# Substitutions in an antibody Fv against a coil containing protein

Target, Coil containing protein: MRFELSQRVFRGKRMNHHQLEKDIQHLEHVISHISAEDRIPLSYWRNRIDSVSDAVRMPTQVNRIKRLNAALAALEERQKD

Starting Fv, numbered sequentially along VH and along VL: VH: QVQLVQSGAEVKKPGSSVKVSCKASGGNFNILLTSWVRQAPGQGLEWMGWIYEIDGIINYAQKFQGRVIITADESSNTAYMELNSLKSEDTAVYYCAKDTRIKDKKKKRIVTLPNAIWGQGTMVTVSS VL: DIVLTQTPLSLPVSLGDQASISCRSSQSLVRSNGNNSLHWYLQKPGQSPKLLIYKASNRLSGVPDRFSGSGSGTDFTLKISRVEAEDLGVYFCSQATKWYPDTFGAGTKLELK

Co-folded model of the target and the binder:
């Protein structure tokens, strides 16, 4: 599937700090609007958060990633219902 | 309730392109994905692709890969489907459809319904 | 792609008849959450498709209770207990089991004898 290959190539590059902050802000917006019932699989969002987590350096960003992971984990738990 | 209004009918020559618009009103345009589905005269429904506007994820049916471009403009709540290199077999009604969410009374939770809201359709005729 | 096969393709009826439409899938439509991602639409002449039944058996609000959906896995049925004139048109099953692609059955035309 071309989509996954494109994402892997994109993830292979180290993101600069400006793009990283934009990605975190975007994920914070997205997480409050997605559902375990949506067509976009939660594994896609898990991969997106993991990619950002691998690049993060600043303590405040680490805390925001922790909150994103907790929110996603809650959605993943609801998917088992 | 979200309503979808599409651009008007078009007559095109073979080899040209068409761009159909789909404007959403009455709800949040970018939270749920928009699909494009076509129906040739007297035929069934054919999925062309979708866009998830909030994240910019796009997926195309393999048959249309390379000829179709699906985009969205969040500021105008409008999605677009452009089909290039038109042939006579591309004559069809083109629909946009959006997923929606409803509250499932039995489970007291929100469920997502694929392709629940449809535009009125746009007739595209390709003839020499 | 998941292939949906509808039978019959044409279903002539008299008003008041019971109608039964089958949709068979080439692959299981059960998602990891246990739900069947099979949906039924009615397209009346000159109109867009309208969703009737979601996740195999759930009627959308406003759909009369003479419509019922059943089945699981690969075999699904839509029944209309007493056909009314407003029910005439083409019925499609569809699936969205994976996030893409969507596929549709060829349709069943419900028409007067």

Nothing was measured in the lab: every structure and every effect on binding was a computational prediction.

1. The predicted affinity of the VH V111L/T112N variant came out even with the starting design, which remained the parent sequence. In CDR-H3, leucine rested against target E37 as valine had. Asparagine still touched target D38, but lacked threonine's hydrogen bond to it and its contact with target E37. The hydrogen bond from VH S35 to target R39 and the salt bridge from VL K55 to target E37 also disappeared, at no evident net cost.

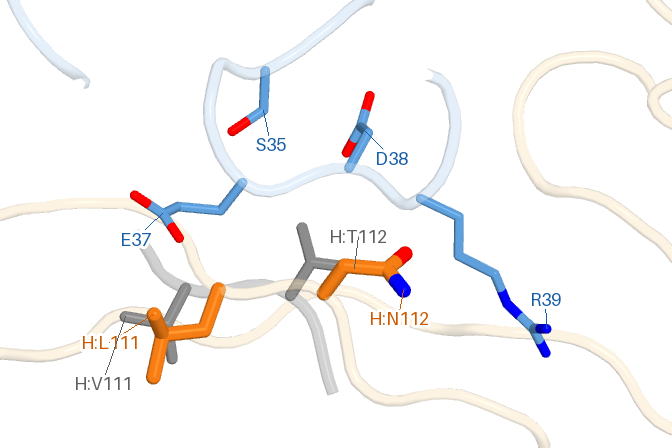
VH V111L/T112N is shown with target S35, E37, D38 and R39, with old side chains gray, new ones orange and target residues blue. Only one of the repeated predictions is pictured each time, with dashes for its possible hydrogen bonds; the text counts only contacts that most of the models share.

2. VH P114D, also in CDR-H3, was classed as affinity-neutral in the prediction. Proline had lain against target R39, and aspartate formed a salt bridge with it instead. Meanwhile VH I57 lost contact with target I40, and VL W99 with target R39, which may have offset the new charge pair.

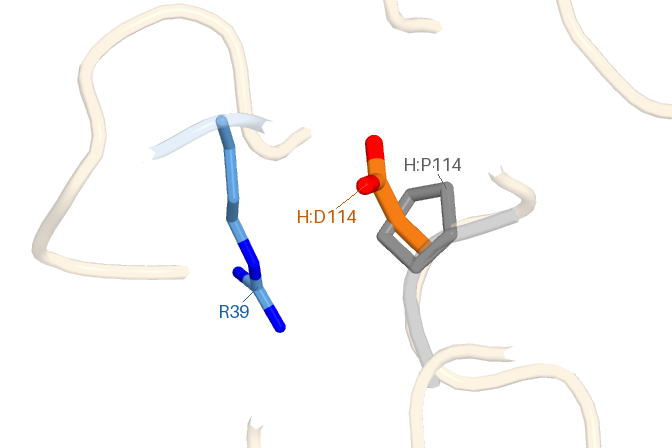
VH P114D is shown beside target R39.

3. The VH L32Q/VL A96G variant was predicted to lose affinity. The CDR-H1 leucine had only grazed target D38, and glutamine found no steady partner. In CDR-L3, alanine had sat against target R39, which glycine hardly reached. Packing of VL W99 against target R39 and of VH T112 against target D38 was lost too. Removing the alanine methyl may have loosened the fit around the arginine, though neither substitution was tested alone.

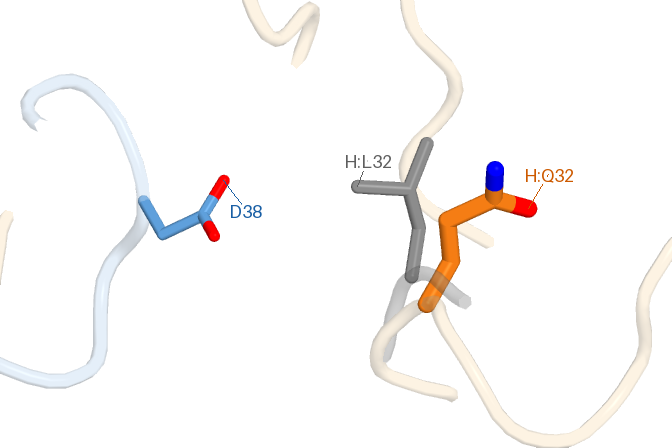
VH L32Q is shown with target D38.

4. For VH T112V, the computed binding verdict was neutral. Valine, similar in shape to threonine, stayed against target E37 and D38 but had no hydroxyl to bond with the latter. VH S35 and VH P114 also lost their contacts with target R39. The hydroxyl therefore seemed dispensable.

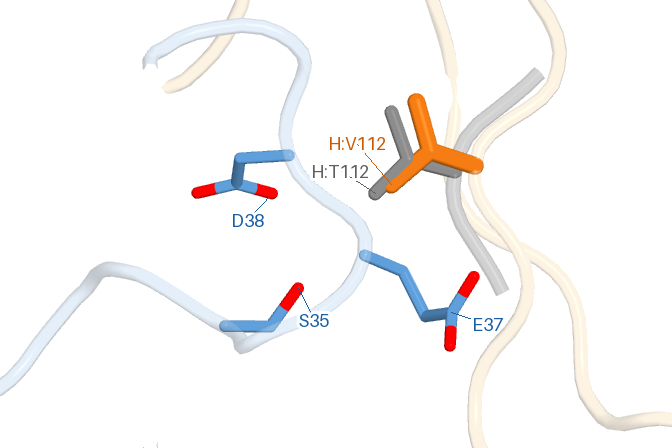
VH T112V is shown with target S35, E37 and D38.

5. The modelled affinity of VH Y52S/D99N fell far behind that of the parent sequence. The CDR-H2 tyrosine had covered target I40 and W45, and the CDR-H3 aspartate had formed a salt bridge with target R39. The variant could not be placed reliably on the target, so its contacts were unknown. Losing the ring, the charge or both probably removed an important anchor.

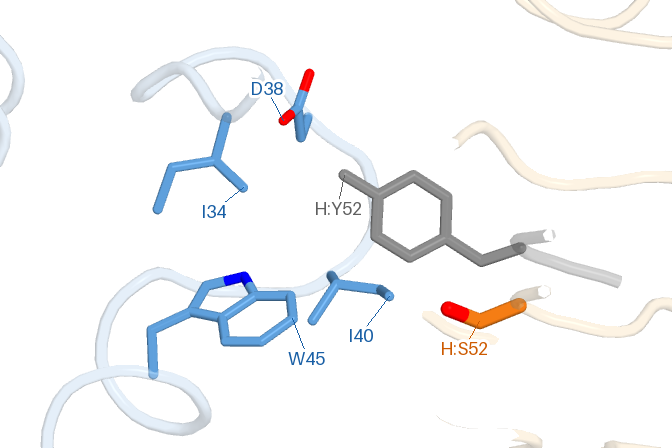
VH Y52S is shown with target I34, D38, I40 and W45.

6. The prediction classed VH V111R as affinity-neutral. Arginine kept valine's contact with target E37 and added a salt bridge to it. Such pairs often gain little when water competes for both charges, which may have been the case here.

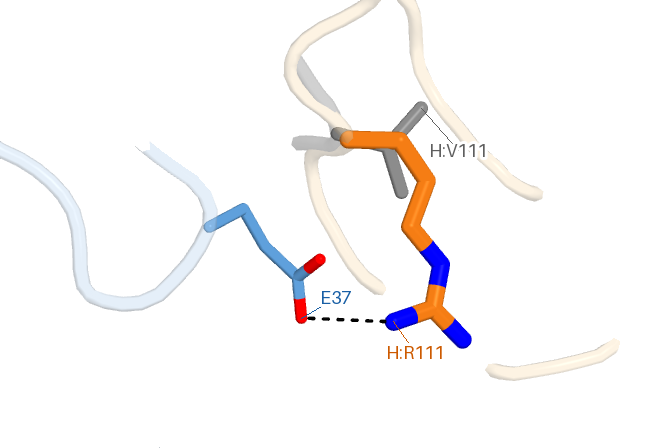
VH V111R is shown beside target E37.

7. The VH I31V variant was expected to keep the affinity of the parent sequence. Both side chains leaned on target H33 from CDR-H1, suggesting that isoleucine's extra carbon contributed little.

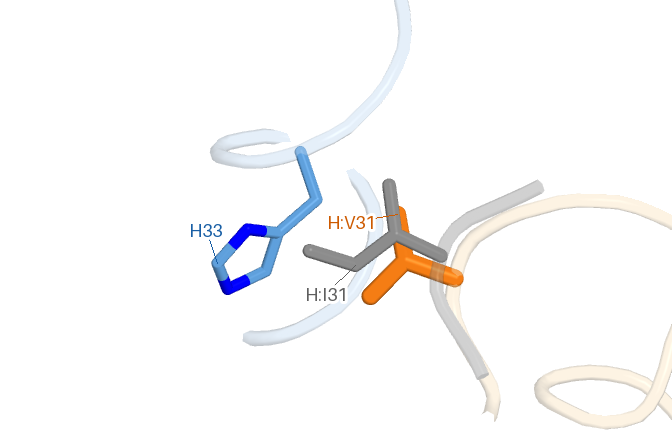
VH I31V is shown beside target H33.

8. For VH D55E, the predicted binding verdict was favorable, and this variant became the parent sequence. The CDR-H2 aspartate had hydrogen-bonded to target H26 and Y44, touched target W45 and formed a salt bridge with target R48. Glutamate preserved all of this and also packed against target Y44. Its extra methylene plausibly let the carboxylate reach these helical residues more comfortably, even though VH I54 lost contact with target H29, and VH I57 with target I40.

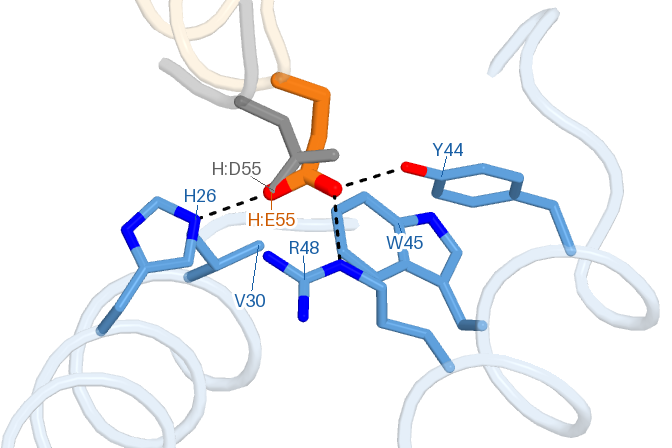
VH D55E is shown with target H26, V30, Y44, W45 and R48.

9. Set against the new parent sequence, VH T112K/N115Q came out behind in predicted affinity. Lysine replaced threonine's hydrogen bond to target D38 with a salt bridge and bonded to the backbone of target H33, while VH R101 lost its own salt bridge to target D38. Further along CDR-H3, glutamine scarcely reached target R39, to which asparagine had hydrogen-bonded, and VH L33 lost contact with target I40. Lysine may simply have displaced an existing partner, but the two substitutions' effects could not be separated.

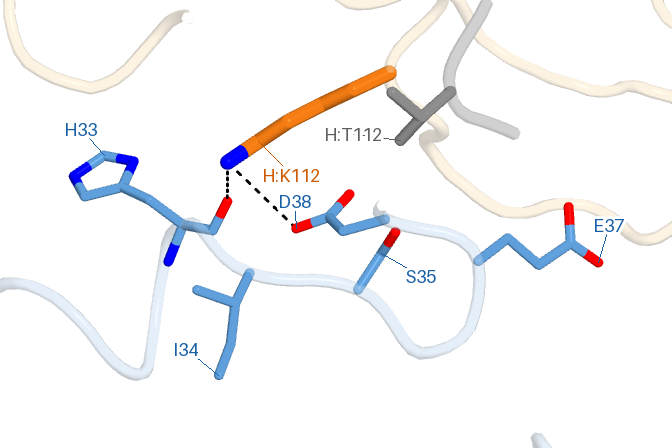
VH T112K is shown with target H33, I34, S35, E37 and D38.

10. VH I31T/I54A was classed as affinity-enhancing in the prediction and joined VH D55E in the parent sequence. Threonine kept the contact with target H33 and added one with target V30. In CDR-H2, alanine gave up isoleucine's packing against target H26 and V30, and a backbone hydrogen bond to H26, seen in the starting design, returned. Elsewhere, VH V111 regained contact with target E37, while VH L33 lost target I40 and VH N115 lost its bond to target R39. Smaller side chains may have let the loops settle against the target helix, although neither substitution could be credited alone.

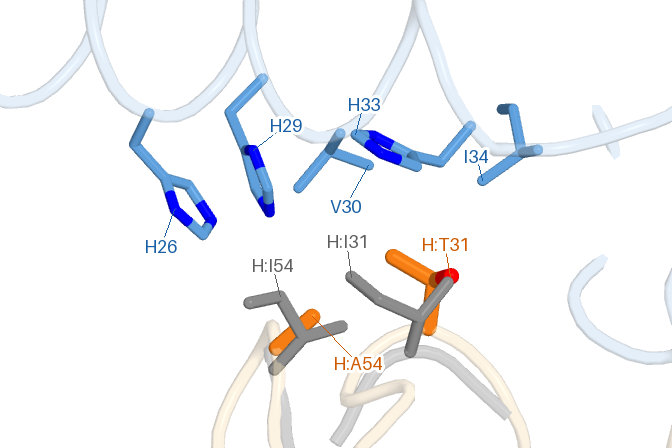
VH I31T/I54A is shown with target H26, H29, V30, H33 and I34.

11. The VH L33E variant was predicted to lose affinity. Glutamate lay against target R39 as the CDR-H1 leucine had, but formed no salt bridge. VH S35 and VH P114 lost their contacts with that arginine, yet the same losses had been tolerated in variant 4. A likelier cause was the cost of partly burying a carboxylate without good pairing.

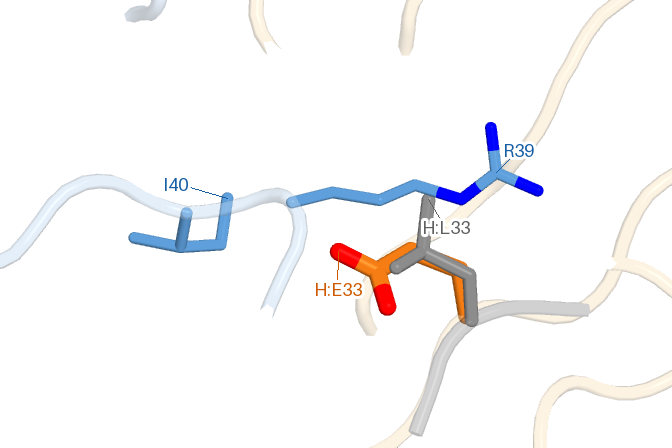
VH L33E is shown with target R39 and I40, the old binder laid onto the new pose.

12. For VL K98R, the modelled binding verdict was neutral. The CDR-L3 lysine had no steady partner, whereas arginine reached target R39 and P41. VH N30 gained a hydrogen bond to target H29 and VH R101 a contact with target I34, but VL W99 came away from target R39. The added contacts brought no evident net benefit.

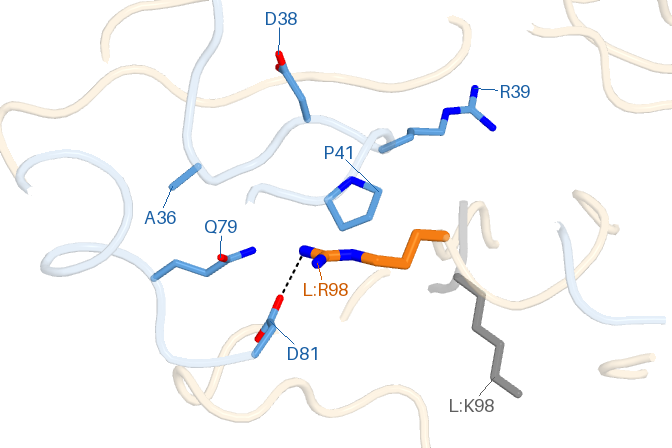
VL K98R is shown with target residues including D38, R39 and P41, the old binder superimposed on the new pose.

13. The computed affinity of VH T31K/VL W99Q came out far behind that of the parent sequence. Lysine lost threonine's contacts with target V30 and H33. The CDR-L3 tryptophan had spanned target R39, I40 and P41, whereas glutamine only brushed target M1. The pose shifted, bringing VH W50 onto target F3 and I40 and VH N59 onto target F3, and separating VH A54 from target H26 and VH V111 from target E37. Disturbing separate patches together probably unseated the Fv.

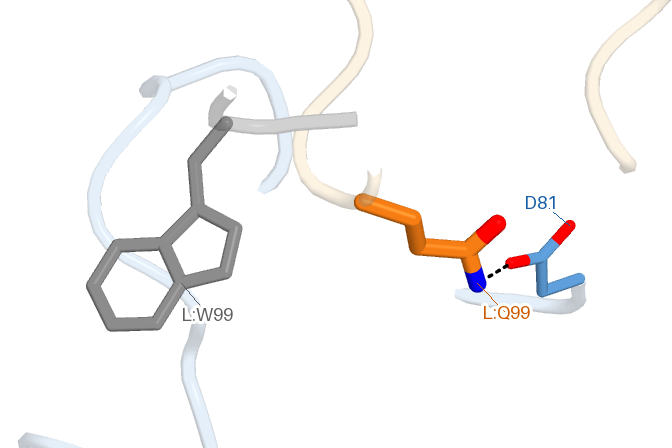
VL W99Q is shown with target D81, the old binder laid onto the new pose.

14. VH R101K/T112V was classed as neutral for predicted affinity. In CDR-H3, lysine reproduced arginine's hydrogen bond to the backbone of target H33 and its salt bridge with target D38, so either cation appeared to serve. Valine stayed against target E37 and D38 without threonine's hydrogen bonds to target S35 and D38. The bond from VH S35 to target R39 was again lost.

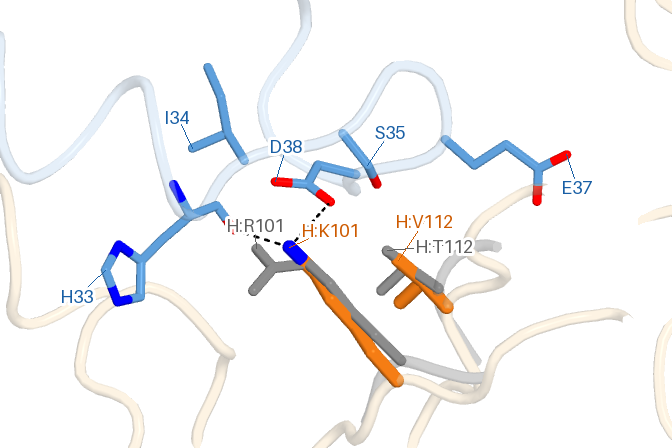
VH R101K/T112V is shown with target H33, I34, S35, E37 and D38.

15. The VL W99D variant was expected to lose affinity. Aspartate made no lasting contact where tryptophan had covered target R39, I40 and P41. New contacts from VH W50 to target I40, VL K98 to target R39 and VL Y100 to target R2 did not compensate. Consistent with variant 13, this target loop seemed to need a broad surface that smaller polar side chains could not supply.

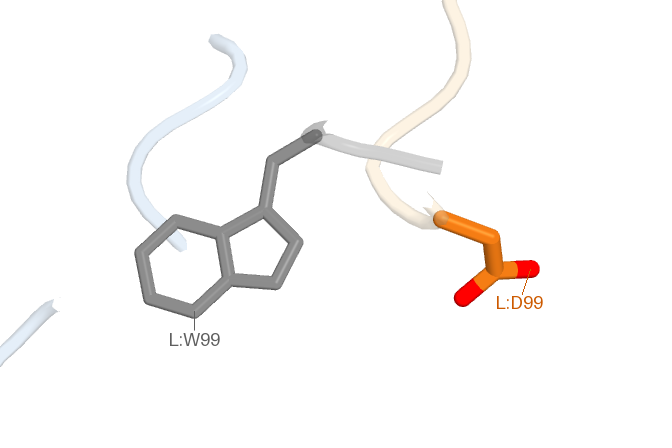
VL W99D is shown with the old binder laid onto the new pose and no target residue near enough to draw.

The best design carried VH I31T/I54A/D55E. It was predicted to bind better than the starting design, with moderate confidence in the modelled interface.

Final sequence: VH: QVQLVQSGAEVKKPGSSVKVSCKASGGNFNTLLTSWVRQAPGQGLEWMGWIYEAEGIINYAQKFQGRVIITADESSNTAYMELNSLKSEDTAVYYCAKDTRIKDKKKKRIVTLPNAIWGQGTMVTVSS VL: DIVLTQTPLSLPVSLGDQASISCRSSQSLVRSNGNNSLHWYLQKPGQSPKLLIYKASNRLSGVPDRFSGSGSGTDFTLKISRVEAEDLGVYFCSQATKWYPDTFGAGTKLELK

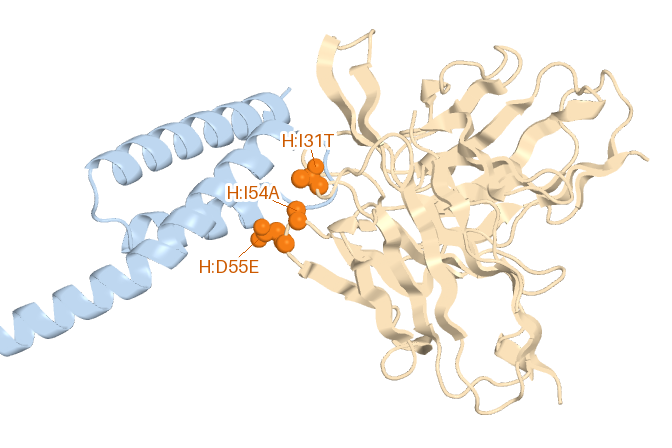
The whole final complex is shown with the target pale blue, the binder pale orange and the side chains of VH I31T/I54A/D55E as orange spheres.

The predictions favored a binder that held both the target's E37 to P41 loop and its flanking helices. Target R39 was central, paired with acidic VH D99 and VL D102 and enclosed by nonpolar VH L33, VL A96 and VL W99. The case for a large aromatic was clearest at VL W99, while support for the VH Y52 ring, the VH D99 charge and the VL A96 methyl came only from paired substitutions. Against the helices, the predictions preferred glutamate at VH 55, reaching target H26, Y44 and R48, and the smaller threonine and alanine together at VH 31 and 54.

Near target E37 and D38, either arginine or lysine served at VH 101, and VH 111 and 112 accepted several side chains without gain. The predictions argued against an acid at VH 33, against small polar replacements for the aromatic anchors, and against counting on extra salt bridges, since no variant that added one improved predicted binding.